A tryptophan on a short helix is the landmark of this site on a DUF6916 domain-containing protein from an unclassified Caulobacter. Its broad indole ring and a nearby isoleucine offer a nonpolar surface to the binder, a nanobody. Every structure and every effect on binding described here is computed, and none is measured.

Target sequence: MTLELTADLFDGHVGQTFRVGGVDLTLVLTAVERRAMQAWEAEITSRPPFTLMFRGPADAILPEGLRTLEAEGGPAYDLYIIPTHTPSTAHQNYQAVFN

Starting nanobody: QVQLVESGGGLVQAGGSLRLSCAASGRSISLYYVGWFRQAPGKERDIVAAINEDGSKTYYADSVKGRFTISRDNAKNTVYLQMNSLKPEDTAVYYCNANPVYSPGGPGYSSWGQGTQVTVSS

Predicted starting complex, target first:
């Protein structure tokens, strides 16, 4: 059995600040969004799909890539982080998608 | 954004074969699981076959099992659908769809190609 990152691991982190390794930037995990799996998807995936939603400062955009995100005092995760279109001037949104 | 271009469609007699290609650009297809879908006139787009990001798992609709094979070549950034023993019922526009394992987010960020026509004559 291969253990993978699952949505349940992140539920307790909603609202928490994560430090991005190697840079002076923090992100807040704002949501864990789950999607229902289609029957054909169940044949080819090993975990229920979910998306982590993050928010960061508007004036510092983290480019897309594999990043180490460390919760304060807690575990670190290697996540592929993608900045998303953000119409607000107050923050920048990001996602990590797990299908 | 990943961009997808299907190719390899055409007119073929029943019993014949075609190989469809779904060539990706802009991003590595290895970040995606990919499905081939088809749509005949007046019908909804239906799943035909799917393959996970490293090729270790596949799915086939019952109507194509044993005749169609999905595969991927991540070094060439391309997903294939080998279609053997073609029947007139296989006539449709075939689309590939890439769904991110790791991707830009949002509901609109799965990606579809433009489609390639397959016509199977008697």

Residues are numbered sequentially along each chain, without an antibody numbering scheme. At the start, target Trp40 is surrounded by the binder's Tyr33 in CDR1, Phe37 and Ile47 in the framework, and Ala50 and Tyr59 in CDR2. Binder Tyr33, Asn52 and Lys57 meet target Ile44. Elsewhere, binder Arg27 forms a salt bridge with target Glu64, and CDR3 reaches target Tyr80 and Asn99.

The first candidate carries Tyr102Ser in CDR3 and ranks about level with the starting design. The tyrosine rests against target Tyr80, whereas serine only grazes target Arg47, and the salt bridge from binder Arg27 also disappears. Neither lost interaction seems to contribute much on balance. The starting design remains the running best.

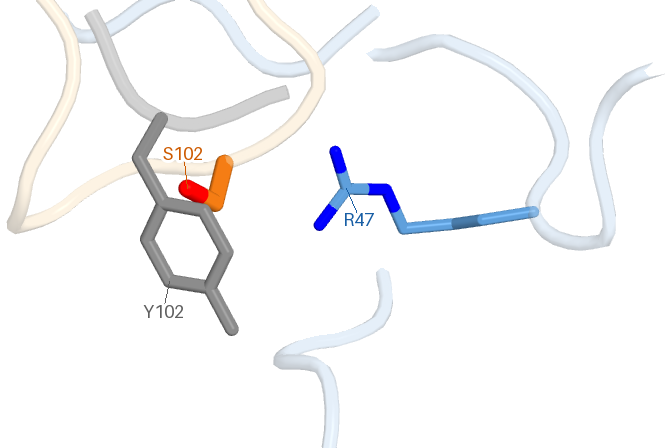
Tyr102Ser beside target Arg47, with the old binder laid onto the new pose; close-ups show the old side chain in gray, the new in orange and target residues in blue. Each close-up shows one of several predicted models, with close polar atoms joined by dashes; a bond that most other predictions lack is treated as absent in the text.

With Tyr102Gly at the same position, predicted affinity rises. Glycine itself hardly reaches target Val97, but binder Ser103 now makes a backbone-to-backbone hydrogen bond with that residue, and binder Pro107 takes over the packing against target Tyr80. Binder Tyr33 loses its packing against target Glu41. Since serine brings no such gain, the likely cause is the backbone freedom of glycine, which may let the loop settle along the target strand. This becomes the running best.

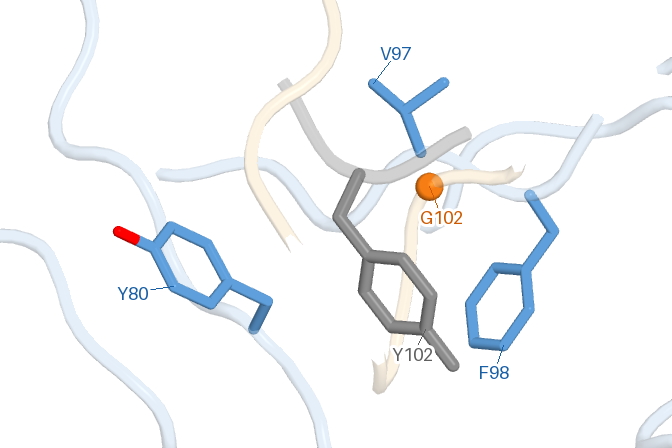
Tyr102Gly with target Tyr80, Val97 and Phe98.

Ile51Val, in CDR2, leaves predicted binding essentially unchanged. Both side chains make only marginal contact with target Ile44, so there appears to be little for the missing methyl group to affect. The substitution is not kept.

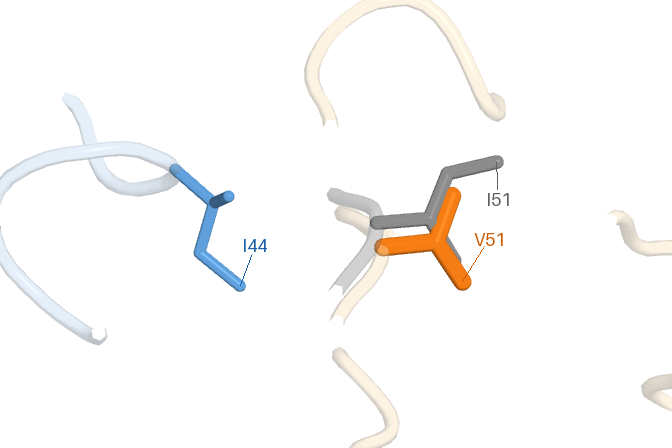
Ile51Val with target Ile44.

A candidate combining Ala50Tyr and Asn52Asp in CDR2 with Ser103Arg in CDR3 is predicted to bind far worse, and yields no reliable bound structure. In the running best, Ala50 lies against target Trp40, Asn52 against target Ile44, and Ser103 hydrogen-bonds to the target backbone at Tyr80 and Val97. Tyrosine and arginine may crowd places that suit small residues, although the effects cannot be separated.

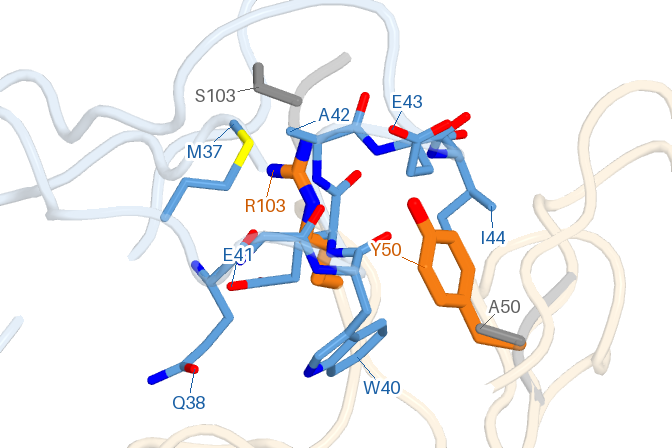
Ser103Arg and Ala50Tyr laid onto the earlier design's pose, with target residues Met37 through Ile44.

Tyr33Asp, in CDR1, ranks lower than the running best. The tyrosine spans target Trp40, Ile44, Thr45 and Asn99 and hydrogen-bonds to target Glu41; aspartate retains only Ile44. Binder Ala50 gains contact with that isoleucine, but CDR3 loses backbone hydrogen bonds to target Val97 and Asn99. A short, charged side chain is probably a poor cover for a largely nonpolar patch bordered by glutamate.

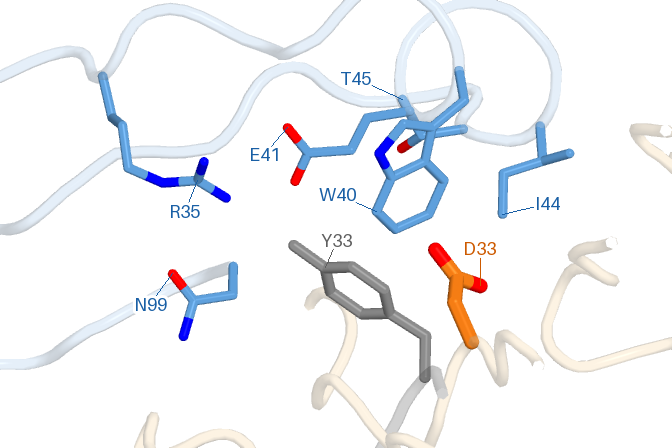
Tyr33Asp among target Arg35, Trp40, Glu41, Ile44, Thr45 and Asn99.

Together, Tyr33Phe, Pro100Gly and Ser103Asn are predicted to improve binding. Phe33 gives up the hydrogen bond to target Glu41 but keeps a ring against target Trp40 and Ile44. Gly100 preserves the backbone bond to target Asn99, which binder Gly108 now also engages. Asn103 retains the serine's interactions, while its longer amide side chain adds a hydrogen bond to the backbone of target Val97 and packing against target Leu79 and Tyr80. That fit is a plausible source of the gain, though no substitution is isolated. All three are carried forward.

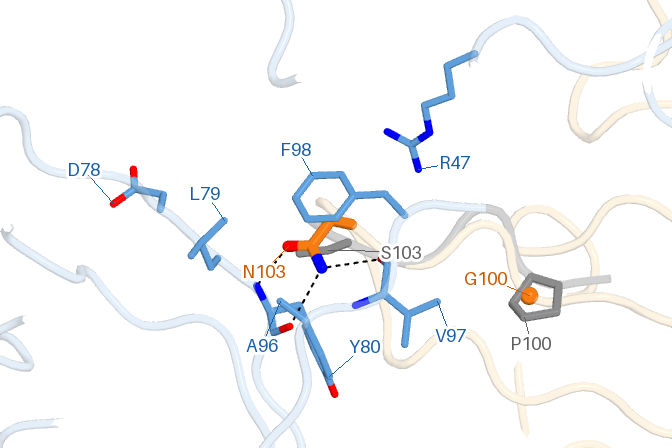
Ser103Asn and Pro100Gly with target Arg47, Leu79, Tyr80, Val97 and Phe98.

Pro107Ala, further along CDR3, makes no appreciable difference to predicted affinity. Proline contacts target Tyr80 and Ile82, and alanine keeps only Tyr80, suggesting that both the rigid ring and its reach to Ile82 are dispensable. The running best keeps its proline.

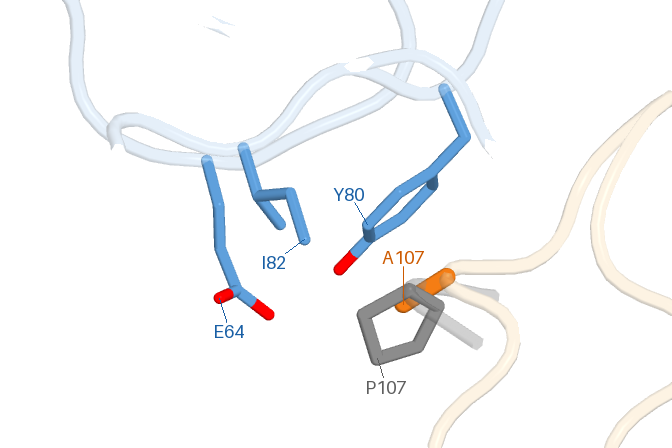
Pro107Ala with target Glu64, Tyr80 and Ile82.

Pairing Gly102Ile with Asn103Pro gives a far poorer predicted binder, one that cannot be placed on the target with confidence. Proline lacks both the backbone NH and the side-chain amide that asparagine can offer the target strands, and branched isoleucine restricts a backbone that glycine leaves free. Either could disrupt the pairing with target Val97.

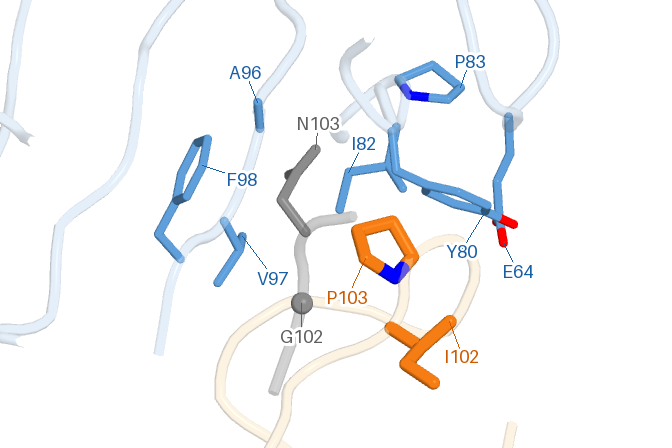
Asn103Pro and Gly102Ile laid onto the earlier design's pose, near target Tyr80, Ile82, Val97 and Phe98.

Predicted affinity falls steeply with Asn103Lys and Gly106Glu, and the bound arrangement becomes uncertain. Lysine is unlikely to reproduce the compact amide's hydrogen bonds to the backbone of target Tyr80 and Val97. Gly106 only skims target Tyr80, but replacing it could reshape the loop, so either substitution may be responsible.

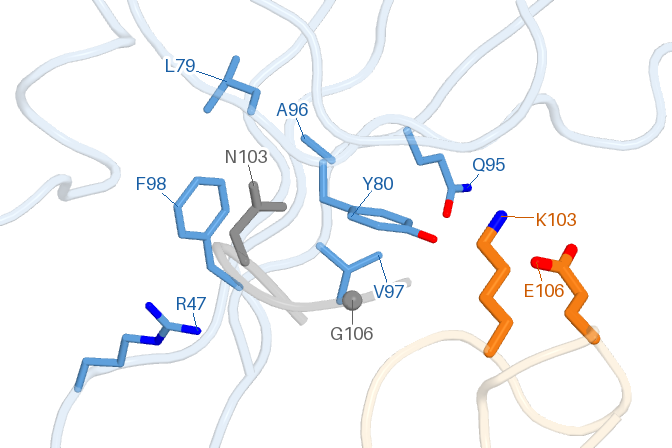
Asn103Lys and Gly106Glu laid onto the earlier design's pose, near target Arg47, Leu79, Tyr80, Val97 and Phe98.

Gly102Glu alone ranks far lower, with no dependable model of the complex. The glycine has only glancing contact with target Arg47 and Val97, so its value presumably lies in the conformation it permits. The nearby arginine might seem to invite a negative charge, yet any attraction is evidently not enough to offset the cost of glutamate here.

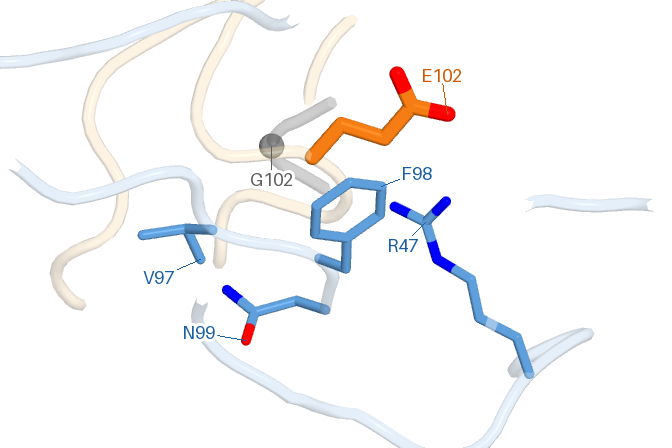
Gly102Glu laid onto the earlier design's pose, with target Arg47, Val97, Phe98 and Asn99.

The candidate with Asn99Thr and Gly105His, both in the binder's CDR3, is a better predicted binder. Binder position 99 goes from no persistent contact to a light touch on the target's own Asn99, and His105 stays at the fringe of target Tyr80, like the glycine it replaces. These contacts do not explain the gain. Both substitutions join the running best.

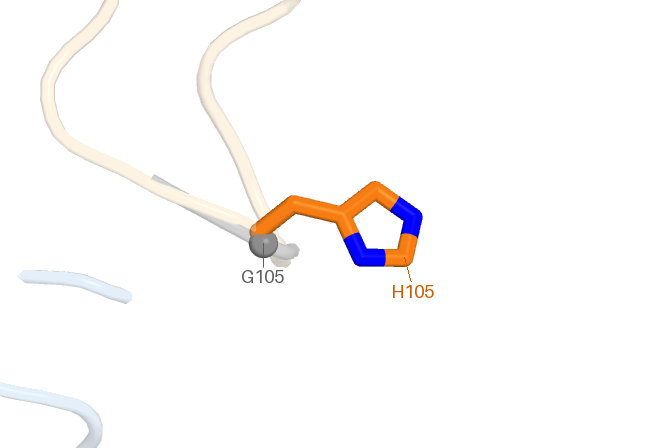
Gly105His, with no target residue near enough to be drawn.

Ala50Leu, Gly106Thr and Gly108Phe in combination are predicted to impair binding severely, and no trustworthy pose emerges. In the running best, Ala50 fits against target Trp40 and Ile44, Gly106 lies at the edge of target Tyr80, and the Gly108 backbone bonds to target Asn99. Every substitution adds bulk, so crowding at the helix or distortion of CDR3 could account for the loss.

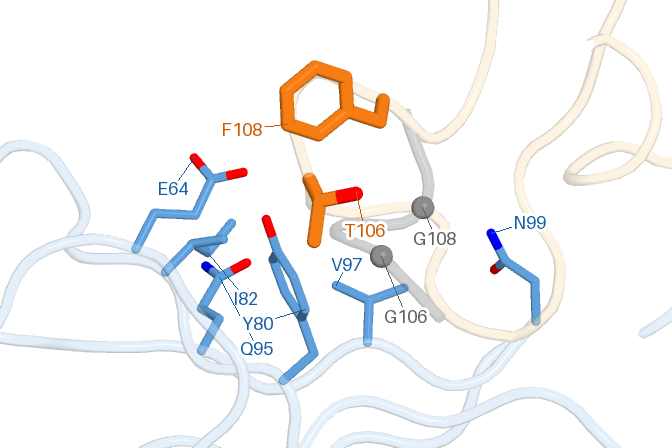
Gly108Phe and Gly106Thr laid onto the earlier design's pose, near target Glu64, Tyr80, Ile82, Val97 and Asn99.

With Glu53Asp in CDR2, the ranking hardly moves. Neither acidic side chain holds a lasting contact with the target. A hydrogen bond appears elsewhere, between binder Tyr109 and target Glu64, without any evident benefit, and the running best is unchanged.

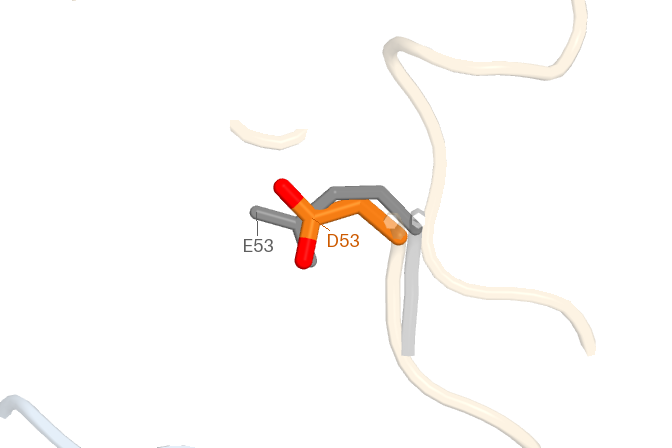
Glu53Asp, with no target residue within drawing distance.

Tyr59Ile, also in CDR2, is predicted to bind far worse, leaving the nanobody without a well-defined position on the target. The tyrosine lies against target Trp40 and Glu43. Isoleucine is nonpolar but shorter and branched, which suggests that this face of the helix needs the reach and flat surface of a ring, and that hydrophobicity alone is insufficient.

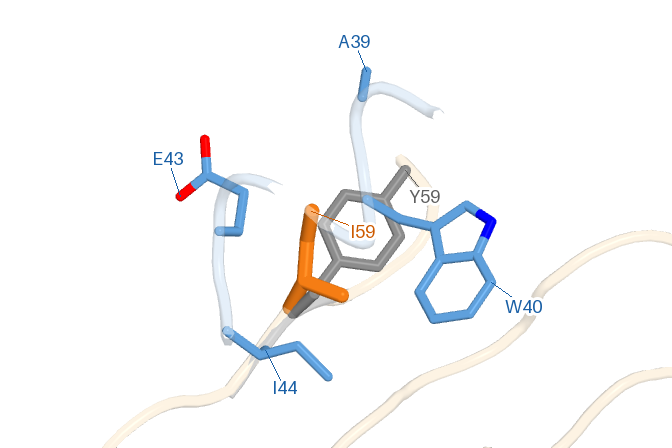
Tyr59Ile laid onto the earlier design's pose, with target Ala39, Trp40, Glu43 and Ile44.

When Asn52Asp is combined with Asn103Glu, predicted affinity falls sharply and the complex cannot be modelled reliably. Both substitutions exchange a neutral amide for a negative charge. Aspartate would sit beside the nonpolar target Ile44, while the glutamate side chain could not donate hydrogen bonds to the target's backbone carbonyls. Either mismatch may contribute.

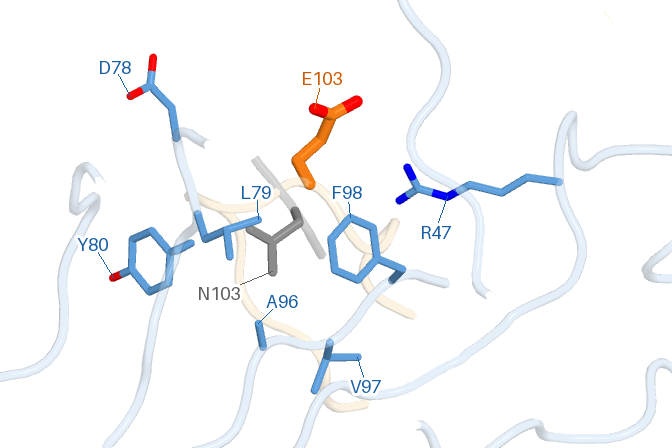
Asn103Glu laid onto the earlier design's pose, near target Arg47, Asp78, Tyr80, Val97 and Phe98.

Leu31Asn in CDR1, together with Asn52Gly in CDR2, ranks higher. Position 31 has no regular contact with the target before or after, and Gly52 gives up most of the asparagine's contact with target Ile44. Binder Tyr109 gains a hydrogen bond to target Glu64, but the same bond accompanies Glu53Asp to no effect, so the contacts leave the improvement unexplained. This candidate becomes the running best.

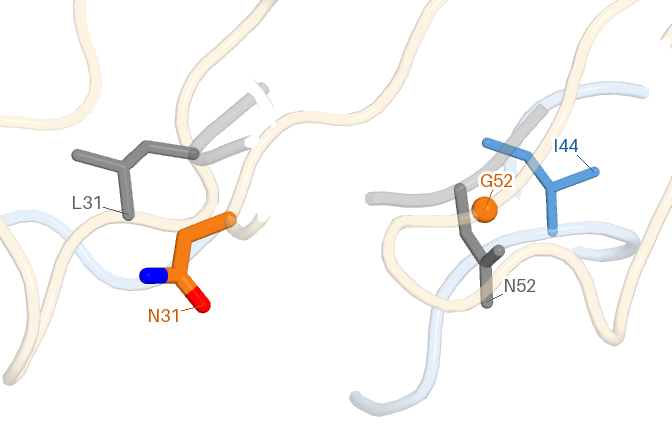
Asn52Gly and Leu31Asn with target Ile44.

Phe33Met, Asn103Tyr and Pro104Leu make a much poorer predicted binder, whose placement is unresolved. Methionine removes the ring that covers target Ile44, Thr45 and Asn99, and tyrosine is probably too large for the asparagine's niche by target Tyr80 and Phe98. Pro104 merely brushes target Leu66 and Tyr80 but may help shape the loop. The share of each substitution is unknown.

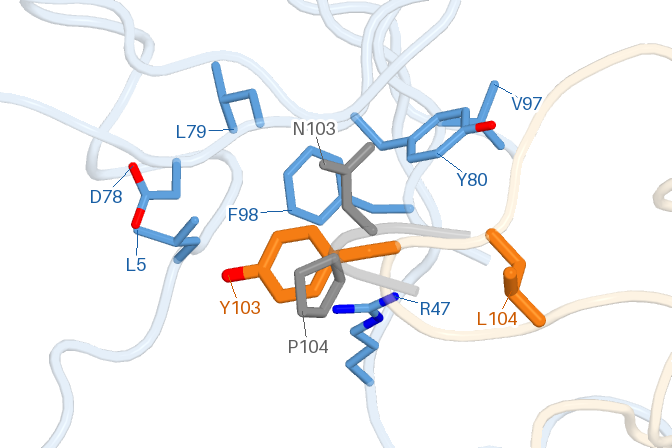
Asn103Tyr and Pro104Leu laid onto the earlier design's pose, near target Arg47, Leu79, Tyr80, Val97 and Phe98.

The pair Phe33Leu and Gly106Thr is predicted to impair binding greatly. Where phenylalanine presses against target Ile44, Thr45 and Asn99, leucine scarcely reaches Ile44. Binder Lys57 also loses its hydrogen bond to the backbone of target Thr45, while binder Tyr109 gains packing against target Glu64. Thr106, like glycine, only grazes target Tyr80. The contacts point toward the missing ring, although an effect of threonine on the loop cannot be excluded.

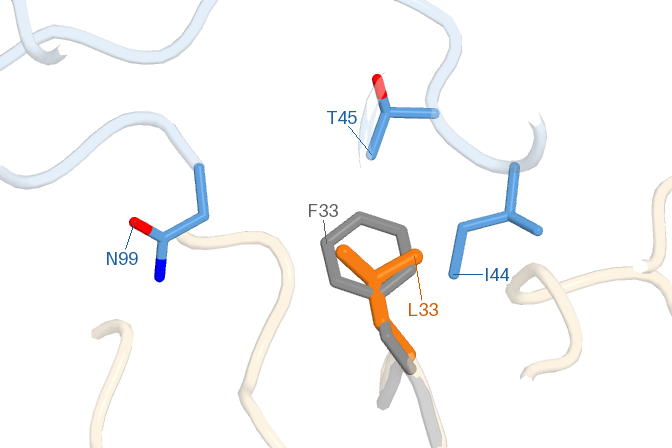
Phe33Leu with target Ile44, Thr45 and Asn99.

A candidate carrying Ile51Tyr, Pro104Leu and Gly108Ser ranks far lower. Positions 51 and 104 remain peripheral, but Ser108 loses the glycine's backbone bond to target Asn99. Binder Phe33 also parts from that residue, and binder Ala50 from target Trp40 and Ile44. A new backbone bond between binder Gly102 and target Asn99 does not compensate. Such scattered losses suggest a shift in how the nanobody sits, which cannot be assigned to one substitution.

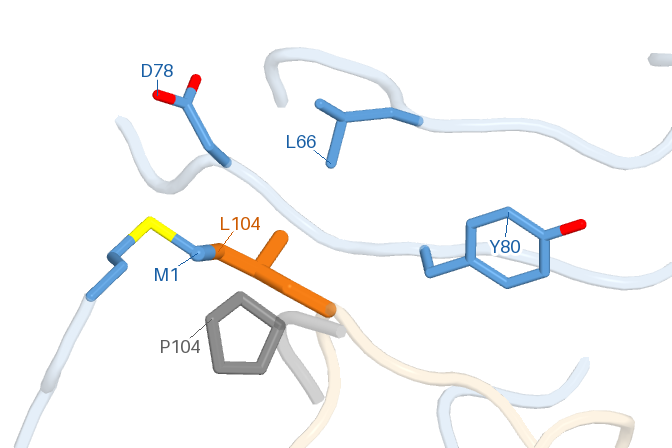
Pro104Leu with target Met1, Leu66, Asp78 and Tyr80.

The best design overall therefore carries Leu31Asn, Tyr33Phe, Asn52Gly, Asn99Thr, Pro100Gly, Tyr102Gly, Ser103Asn and Gly105His. It is predicted to bind far better than the starting nanobody, and its interface is modelled with confidence.

Final nanobody: QVQLVESGGGLVQAGGSLRLSCAASGRSISNYFVGWFRQAPGKERDIVAAIGEDGSKTYYADSVKGRFTISRDNAKNTVYLQMNSLKPEDTAVYYCNATGVGNPHGPGYSSWGQGTQVTVSS

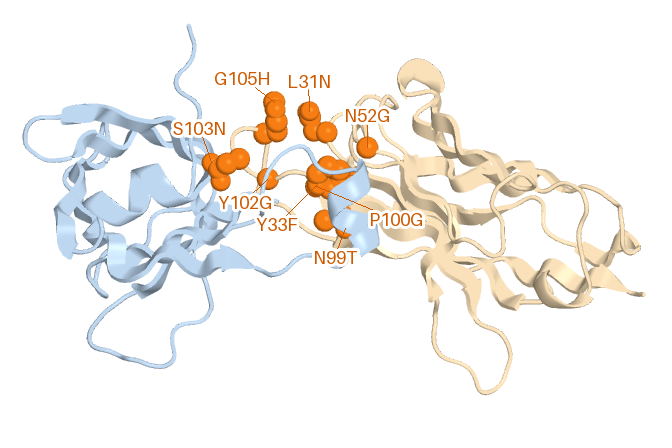
The whole final complex, with the target in pale blue, the binder in pale orange and the side chains that differ from the start as orange spheres.

The predictions favor a binder that meets this target in two ways. Around target Trp40 and Ile44, they favor aromatic rings at binder positions 33 and 59 and a small residue at 50. Framework Phe37 and Ile47 complete the seat for the tryptophan, and binder Lys57 lies against the isoleucine while bonding to the backbone of target Thr45.

Along target Tyr80 and Val97 to Asn99, they favor a CDR3 that approaches closely enough for backbone hydrogen bonding through binder positions 100, 101, 103 and 108. Glycine at 102 is the only gain traced to a single substitution. Position 103 appears to suit a compact, neutral polar side chain, with asparagine making the fuller set of contacts, while 107 accepts proline or alanine against target Tyr80.

The clearest things to avoid in the binder are aspartate at 33, isoleucine at 59 and glutamate at 102, each of which lowers predicted affinity on its own. With less certainty, because they occur only in combinations, the predictions also disfavor aliphatic residues at 33, bulk at 50, aspartate at 52, charged, aromatic or proline residues at 103, leucine at 104, and replacement of the glycines at 106 and 108.